# Reading substitutions in a minibinder against a YCII-related protein

The exposed edge of a β-strand poses a double chemical problem. Its backbone offers hydrogen bonds only to a partner in the proper alignment, and the charged and aromatic side chains around it must be accommodated at the same time. The target here, a YCII-related domain-containing protein from Corynebacterium, presents such a site to a 94-residue minibinder.

Target sequence: MTNYFAVHYTYADGDQDIVRLRPAHREFLGSLKDQGKLVASGPYNDGHGSALILLQLGEHDGYHDAVELMDQDPFHQEGVLAGRRIRQWNPVINIFPSNS

Starting binder: SESPEEAAIRILREAAEKYRETGDLEETARFAARKLRRLGRENPGVRFRSITVSRGNVSFEIGFGAKGLSERHRIVEEFPPDVRFTVDYSRFSR

Computed backbone of the complex, before any changes:
């Protein structure tokens, strides 16, 4: 059984700290993907510098485990996010590819 | 006189009152952030890094910007009914 979490980031497009840290942030997301913990990640298409990150964790992983994991993100570590919201989410209708 | 940490805790207590009035984590975090930014400007020996407001399984965090910070400190305060504040900051010996 998989537990899913929605992570919403807010930041300004063109923020120099965001631009500078983006490669490290993407490397962190790559590590989540390699661990099978990432469903998808990407910016919102409204031009306001926001992003959604969808996590898939194990059945014994709760909300606090998702927070601890995302605290490893360089964006969090360096305090550059204008906002971050983390919530557990239940995809009742779910067509995501099977996680391995 | 009041230390920067004592002033920060006073600000968090005010933010807790704001949360009790609104029930809104983001609005509460933004209220606290505005006051912490002012406190940081008034106290060059301290630099606040972030404020997180949480209740239950929901949190909202606002960052103040990263600057090669060497010493990291944290204030954690909880207020009734169940709102928790985490302030990350650095101190400078000068």
């Amino acid at each position: 059984m998989t537990n899913y979490f929605a992570v919403h980031y807010t930041y300004a497009d063109g923020d120099q700290d965001i631009v500078r840290l983006r490669p490290a942030h993407r490397e962190f997301l790559g590590s989540l993907k390699d661990q099978g913990k990432l469903v998808a990640s990407g910016p919102y298409n409204d031009g306001h510098g926001s992003a959604l990150i969808l996590l898939q964790l194990g059945e014994h992983d709760g909300y606090h485990d998702a927070v601890e994991l995302m605290d490893q993100d360089p964006f969090h570590q360096e305090g550059v996010l204008a906002g971050r919201r983390i919530r557990q989410w239940n995809p009742v209708i779910n067509i995501f590819p099977s996680n391995s | 006189s009041e230390s920067p940490e004592e002033a920060a805790i006073r600000i968090l207590r005010e933010a807790a009152e704001k949360y009790r009035e609104t029930g809104d984590l983001e609005e509460t975090a933004r209220f606290a952030a505005r006051k912490l930014r002012r406190l940081g400007r008034e106290n060059p020996g301290v630099r606040f890094r972030s404020i997180t407001v949480s209740r239950g399984n929901v949190s909202f965090e606002i960052g103040f910007g990263a600057k090669g910070l060497s010493e990291r400190h944290r204030i954690v305060e909880e207020f009734p009914p169940d709102v928790r504040f985490t302030v990350d900051y650095s101190r400078f010996s000068r």

All structures and outcomes here come from computation and interface scoring, not from experiment. Each variant is compared with the template, meaning the best design so far, and every substitution is in the binder.

## E61Q

Binder E61, on strand 2, hydrogen-bonds to target H76 and meets target R84 through backbone pairing, packing and a salt bridge. What happens when glutamine removes its charge?

The score is essentially unchanged, and the template stays. Q61 keeps everything except the salt bridge, which suggests that this charge pair adds little.

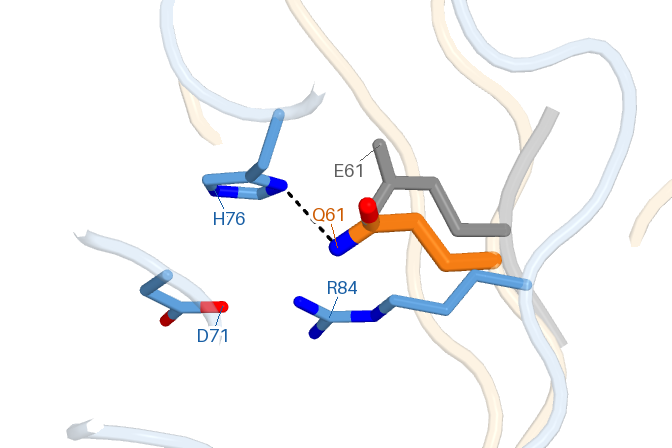
E61Q beside target D71, H76 and R84, with the old side chain gray, the new one orange and target residues blue. These views use one predicted model apiece and draw its polar contacts as dashes; the description keeps to bonds found in a majority of the models.

## G63T

Binder G63, on strand 2, makes a backbone hydrogen bond with target L81. How does threonine fare here?

It is computed to be unfavorable, and the binder can no longer be placed reliably. A side chain probably crowds a spot where the two backbones come close.

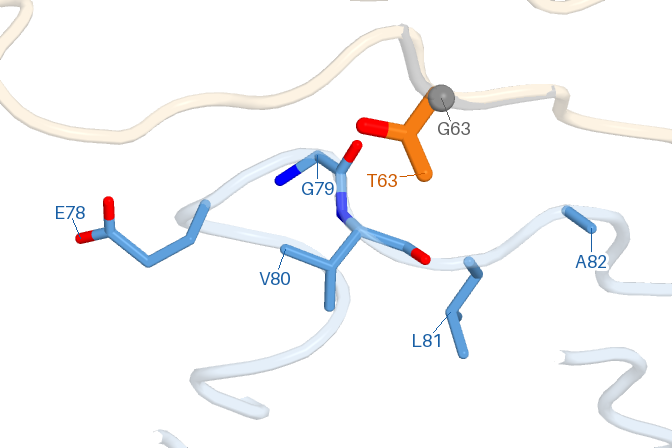
G63T laid onto the template's pose, with target E78, G79, V80, L81 and A82.

## G65F

In the loop after strand 2, binder G65 bonds backbone to backbone with target G79. What does phenylalanine do in its place?

The variant is inferior by the score, and its docking is uncertain. The loop may need glycine's small size or unusual backbone angles to reach the target.

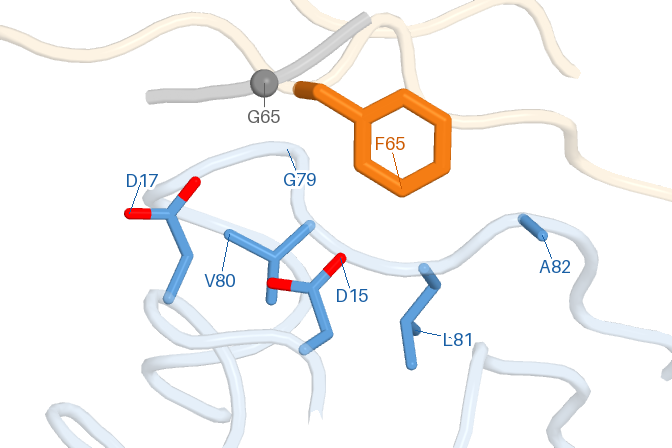
G65F near target D15, D17 and G79 through A82.

## I62W

Binder I62, on strand 2, only grazes target L81 and A82. What follows from the much larger tryptophan?

The substitution is computed to be unfavorable, with no dependable model of the complex. The indole may be too bulky to fit without disturbing the strand.

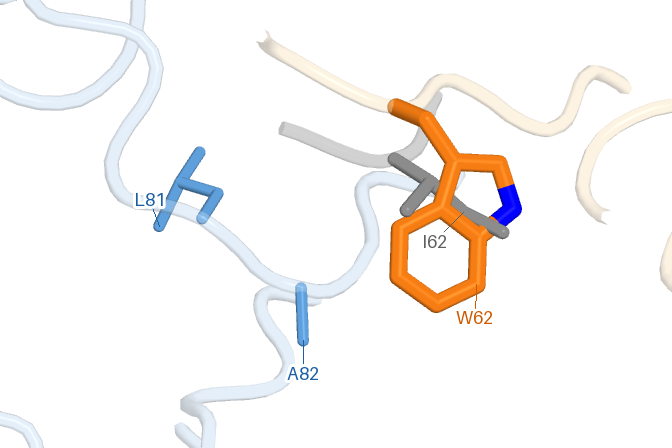
I62W beside target L81 and A82.

## I62N

How does polar asparagine compare with the same isoleucine at the fringe of target L81 and A82?

By the score it is inferior, and the binding geometry is unresolved. Asparagine gives up both hydrophobicity and isoleucine's preference for strands, either of which could matter to the binder's own fold.

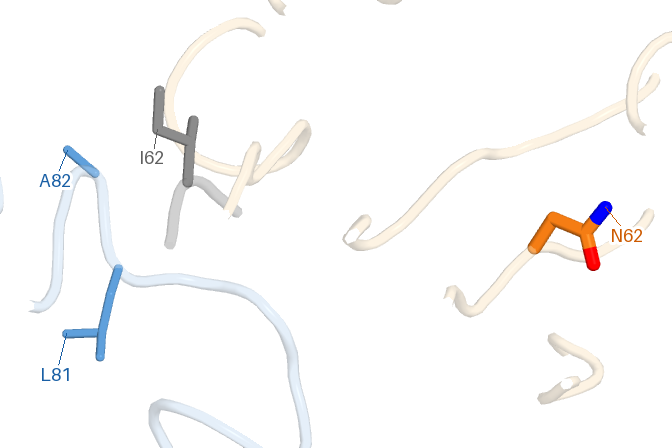
I62N laid onto the template's pose, with target L81 and A82.

## E61S

Binder E61 reaches both target H76 and R84 with its side chain. What is the effect of shortening it to serine?

This is computed to be favorable, and E61S enters the template. S61 retains only the backbone bond to target R84. Elsewhere, binder R49 and R72 gain salt bridges with target E78, and binder D88 hydrogen-bonds to target H76. Since glutamine changes little, length seems more relevant than charge: a short residue may let its neighbors settle against the target.

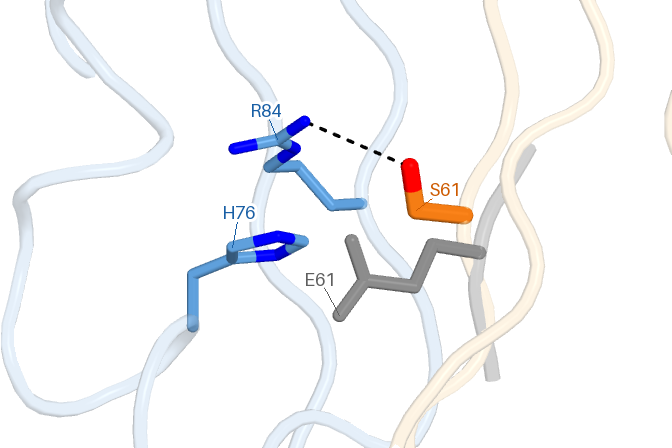
E61S beside target H76 and R84.

## R72A

Binder loop residue R72 lies against target Q77, hydrogen-bonds to its backbone and side chain, and forms a salt bridge with target E78. How does alanine compare?

It is far inferior by the score, and no trustworthy placement emerges. Alanine has neither the reach nor the polar groups for these contacts, so an anchor on the target helix is probably lost.

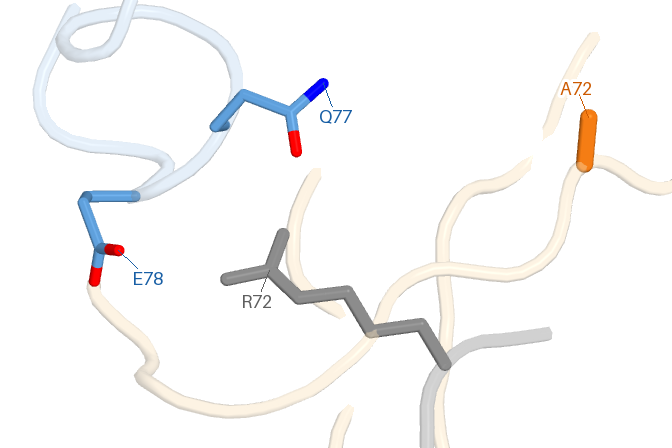
R72A laid onto the template's pose, with target Q77 and E78.

## R84E

The binder's own R84, on strand 4, brushes target H64. What does reversing its charge do?

The result is computed to be neutral, and the substitution is not kept. E84 has no consistent target contact, as suits a peripheral position. Salt bridges from binder R49 and R72 to target E78, and from binder R74 to target D71, also vanish, so they may contribute little.

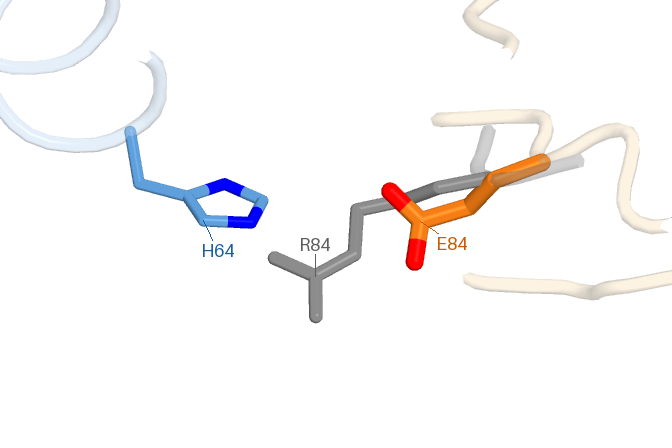
Binder R84E beside target H64.

## S59Y

Binder S59, on strand 2, rests against target Y63 and pairs with the backbone of target I86. What comes of placing a tyrosine here?

The score marks the variant as inferior, and its position on the target is in doubt. There is probably too little room for a second ring beside target Y63.

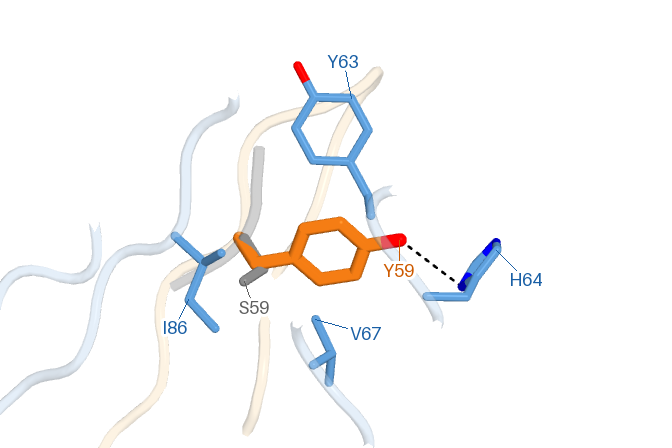
S59Y among target Y63, H64, V67 and I86.

## V58D

Binder V58, on strand 2, packs against target R87. How does negatively charged aspartate fare?

It is superior by the score, so V58D joins E61S in the template. D58 forms a salt bridge with target R85, and binder F60 gains contact with target R84. Binder E26 loses its own bridge to R85, while binder N57 lets go of target Q88. A carboxylate on the pairing strand plausibly suits this arginine-rich stretch better than a hydrocarbon does.

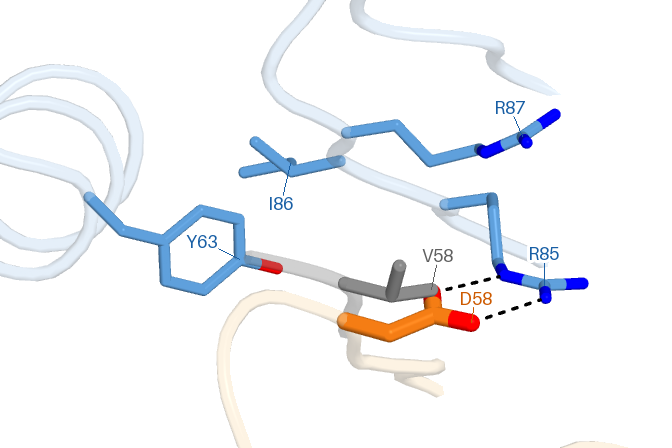
V58D with target Y63, R85, I86 and R87.

## N57W

Binder N57, in the loop before strand 2, leans on target Y63. What happens with tryptophan there?

The change is computed to be unfavorable. Yet W57 touches target Y63 and Q88 and bonds to the Q88 backbone, while binder D58 and S61 add contacts with target R87 and R84, respectively. These gains do not explain the result.

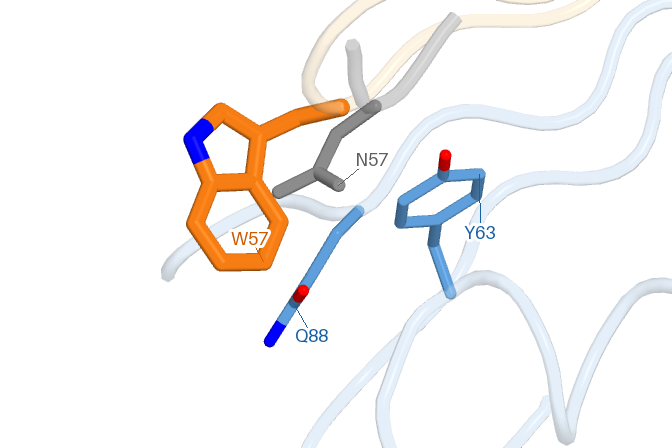
N57W beside target Y63 and Q88.

## N57Q

Glutamine lengthens binder N57, the neighbor of target Y63, by one methylene. What is the effect?

The variant is level with the template and is set aside. Q57 still rests on target Y63, so a slightly longer amide appears to do the same job.

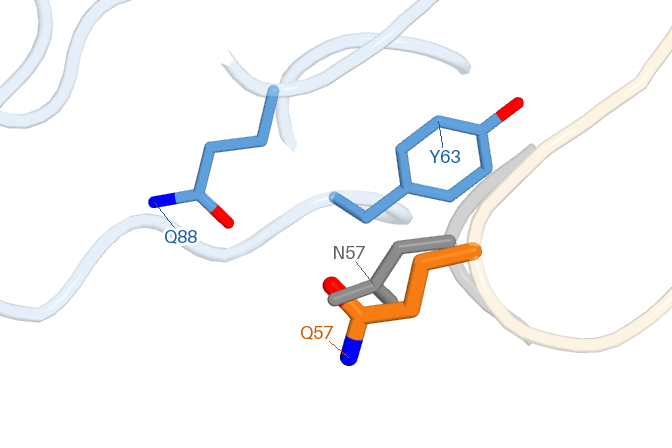
N57Q beside target Y63 and Q88.

## N57H

What if histidine takes the place of binder N57 against target Y63?

The outcome is computed to be neutral, and asparagine stays. H57 keeps that contact and hydrogen-bonds to target Q88, while binder K67 gains a salt bridge with target D17. Such polar contacts may only repay the cost of displacing water.

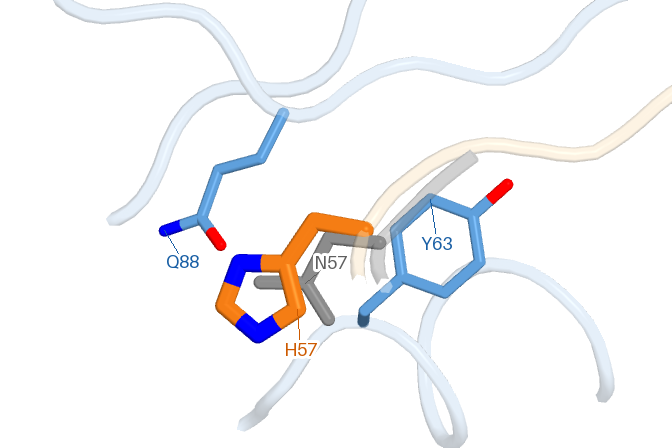
N57H beside target Y63 and Q88.

## N57S

How does the smaller serine compare with binder N57 next to target Y63?

Serine is inferior by the score, although it still touches Y63. The contacts offer no clear cause, but the substitutions at this position together suggest a preference for a medium-sized polar residue.

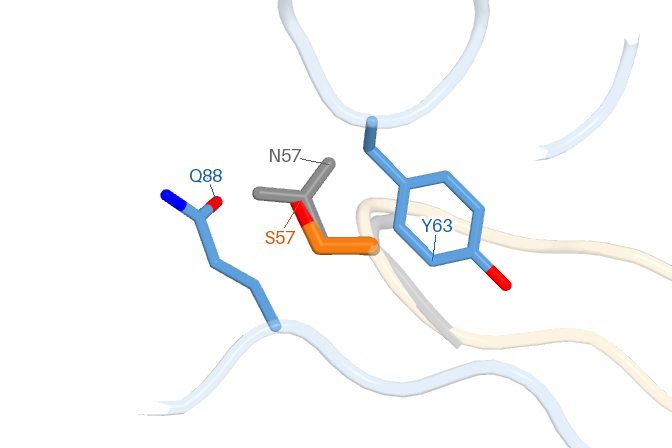
N57S beside target Y63 and Q88.

## I62V

Valine trims one carbon from binder I62, which makes only glancing contact with target L81 and A82. What results?

The substitution is computed to be favorable and is carried forward. V62 has equally little contact, but binder R30 gains a hydrogen bond to the backbone of target A82. Binder K67 also approaches target R20, a potentially repulsive pairing. Unlike tryptophan or asparagine, valine stays hydrophobic and β-branched while shedding bulk, which may allow a closer fit.

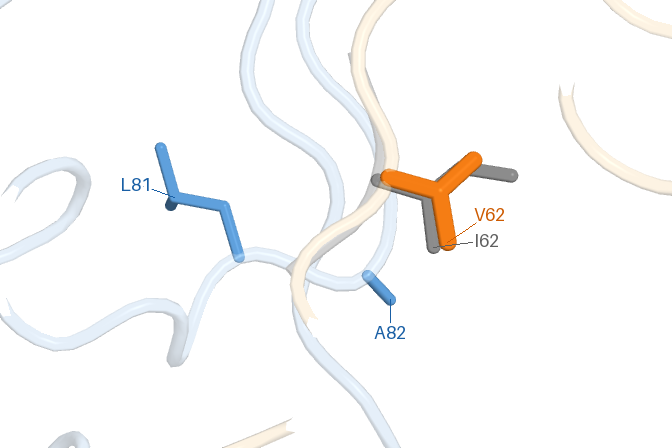
I62V beside target L81 and A82.

## D58M

Binder D58 forms a salt bridge with target R85. How does flexible, nonpolar methionine perform instead?

It is computed to be strongly unfavorable. M58 lies against target R87, and its backbone hydrogen-bonds to target Y63. Binder E26 regains target R85, and binder N57 bonds to target Q88. This resembles the arrangement with valine, supporting the inference that R85 is better served from position 58.

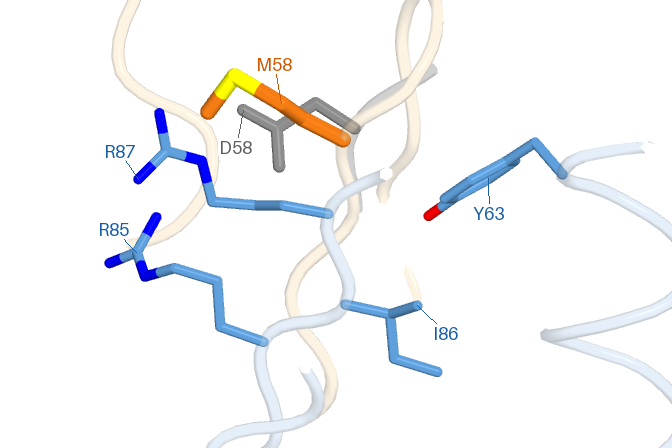
D58M with target Y63, R85, I86 and R87.

## G63Y

Binder G63 holds target L81 through the backbone alone. What does a tyrosine at this position bring?

The variant is far inferior by the score. The new tyrosine hydrogen-bonds to target H76 and R84 and spreads over H76, G79 and L81 through R84, but its backbone partner switches from L81 to A82. Binder R30 loses target A82, and binder F60 loses target G83 and R84. As with threonine, a side chain here probably disrupts the close strand pairing.

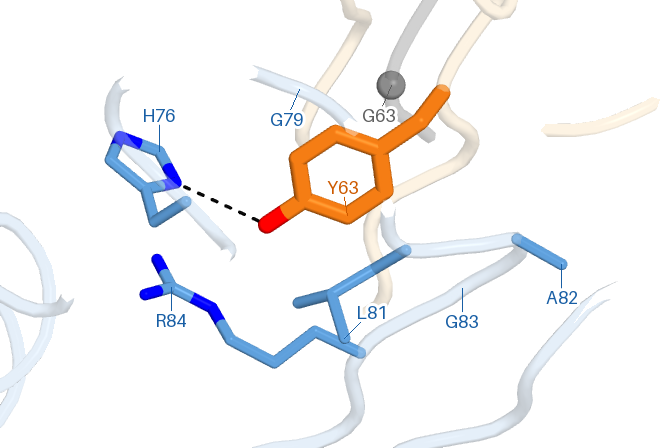
Binder G63Y with target H76, G79 and L81 through R84.

## F64L

Binder loop residue F64 shares a backbone hydrogen bond with target G79. What happens when leucine replaces it?

Leucine is superior by the score and enters the template. The backbone bond is unchanged, so the contacts do not account for the gain. The smaller side chain may simply sit more easily in the loop.

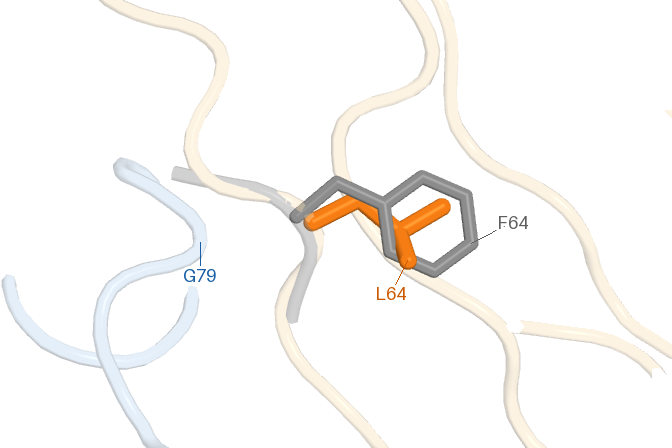
F64L beside target G79.

## V58D+E61S+I62V+F64L

The best design of the series carries these four substitutions and is far superior to the start by the score, with a confidently predicted interface.

Final binder: SESPEEAAIRILREAAEKYRETGDLEETARFAARKLRRLGRENPGVRFRSITVSRGNDSFSVGLGAKGLSERHRIVEEFPPDVRFTVDYSRFSR

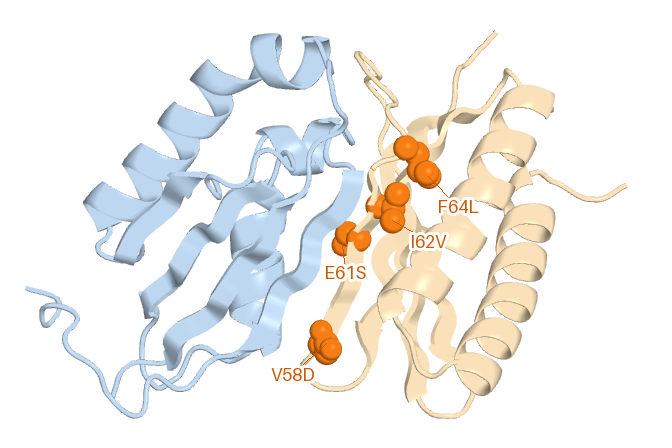
The final complex, with the target pale blue, the binder pale orange and the side chains of V58D+E61S+I62V+F64L as orange spheres.

## What this target wants from a binder

The predictions favor a strand and loop that follow the target's backbone closely, with binder position 61 bonded to target R84, 63 to L81, and both 64 and 65 to G79. Compact residues suit this stretch: serine at 61, valine at 62, glycine at 63 and 65, and leucine over phenylalanine at 64.

Beside that pairing, the models favor aspartate at 58 facing target R85, with a medium-sized polar residue at 57 and a small one at 59 against target Y63. Arginine at 72 appears to hold the target helix, probably chiefly through Q77. Binder F60 covers target G83 through R85, and binder R30 and R49 reach the backbone of target A82 and Q77, though no variant tests these three.

The predictions argue against bulky rings at 57, 59, 62, 63 and 65, even threonine at 63, serine at 57, asparagine at 62, a nonpolar residue at 58 and truncation of R72. Added contacts alone are a poor guide to predicted binding, especially when they shift the backbone pairing.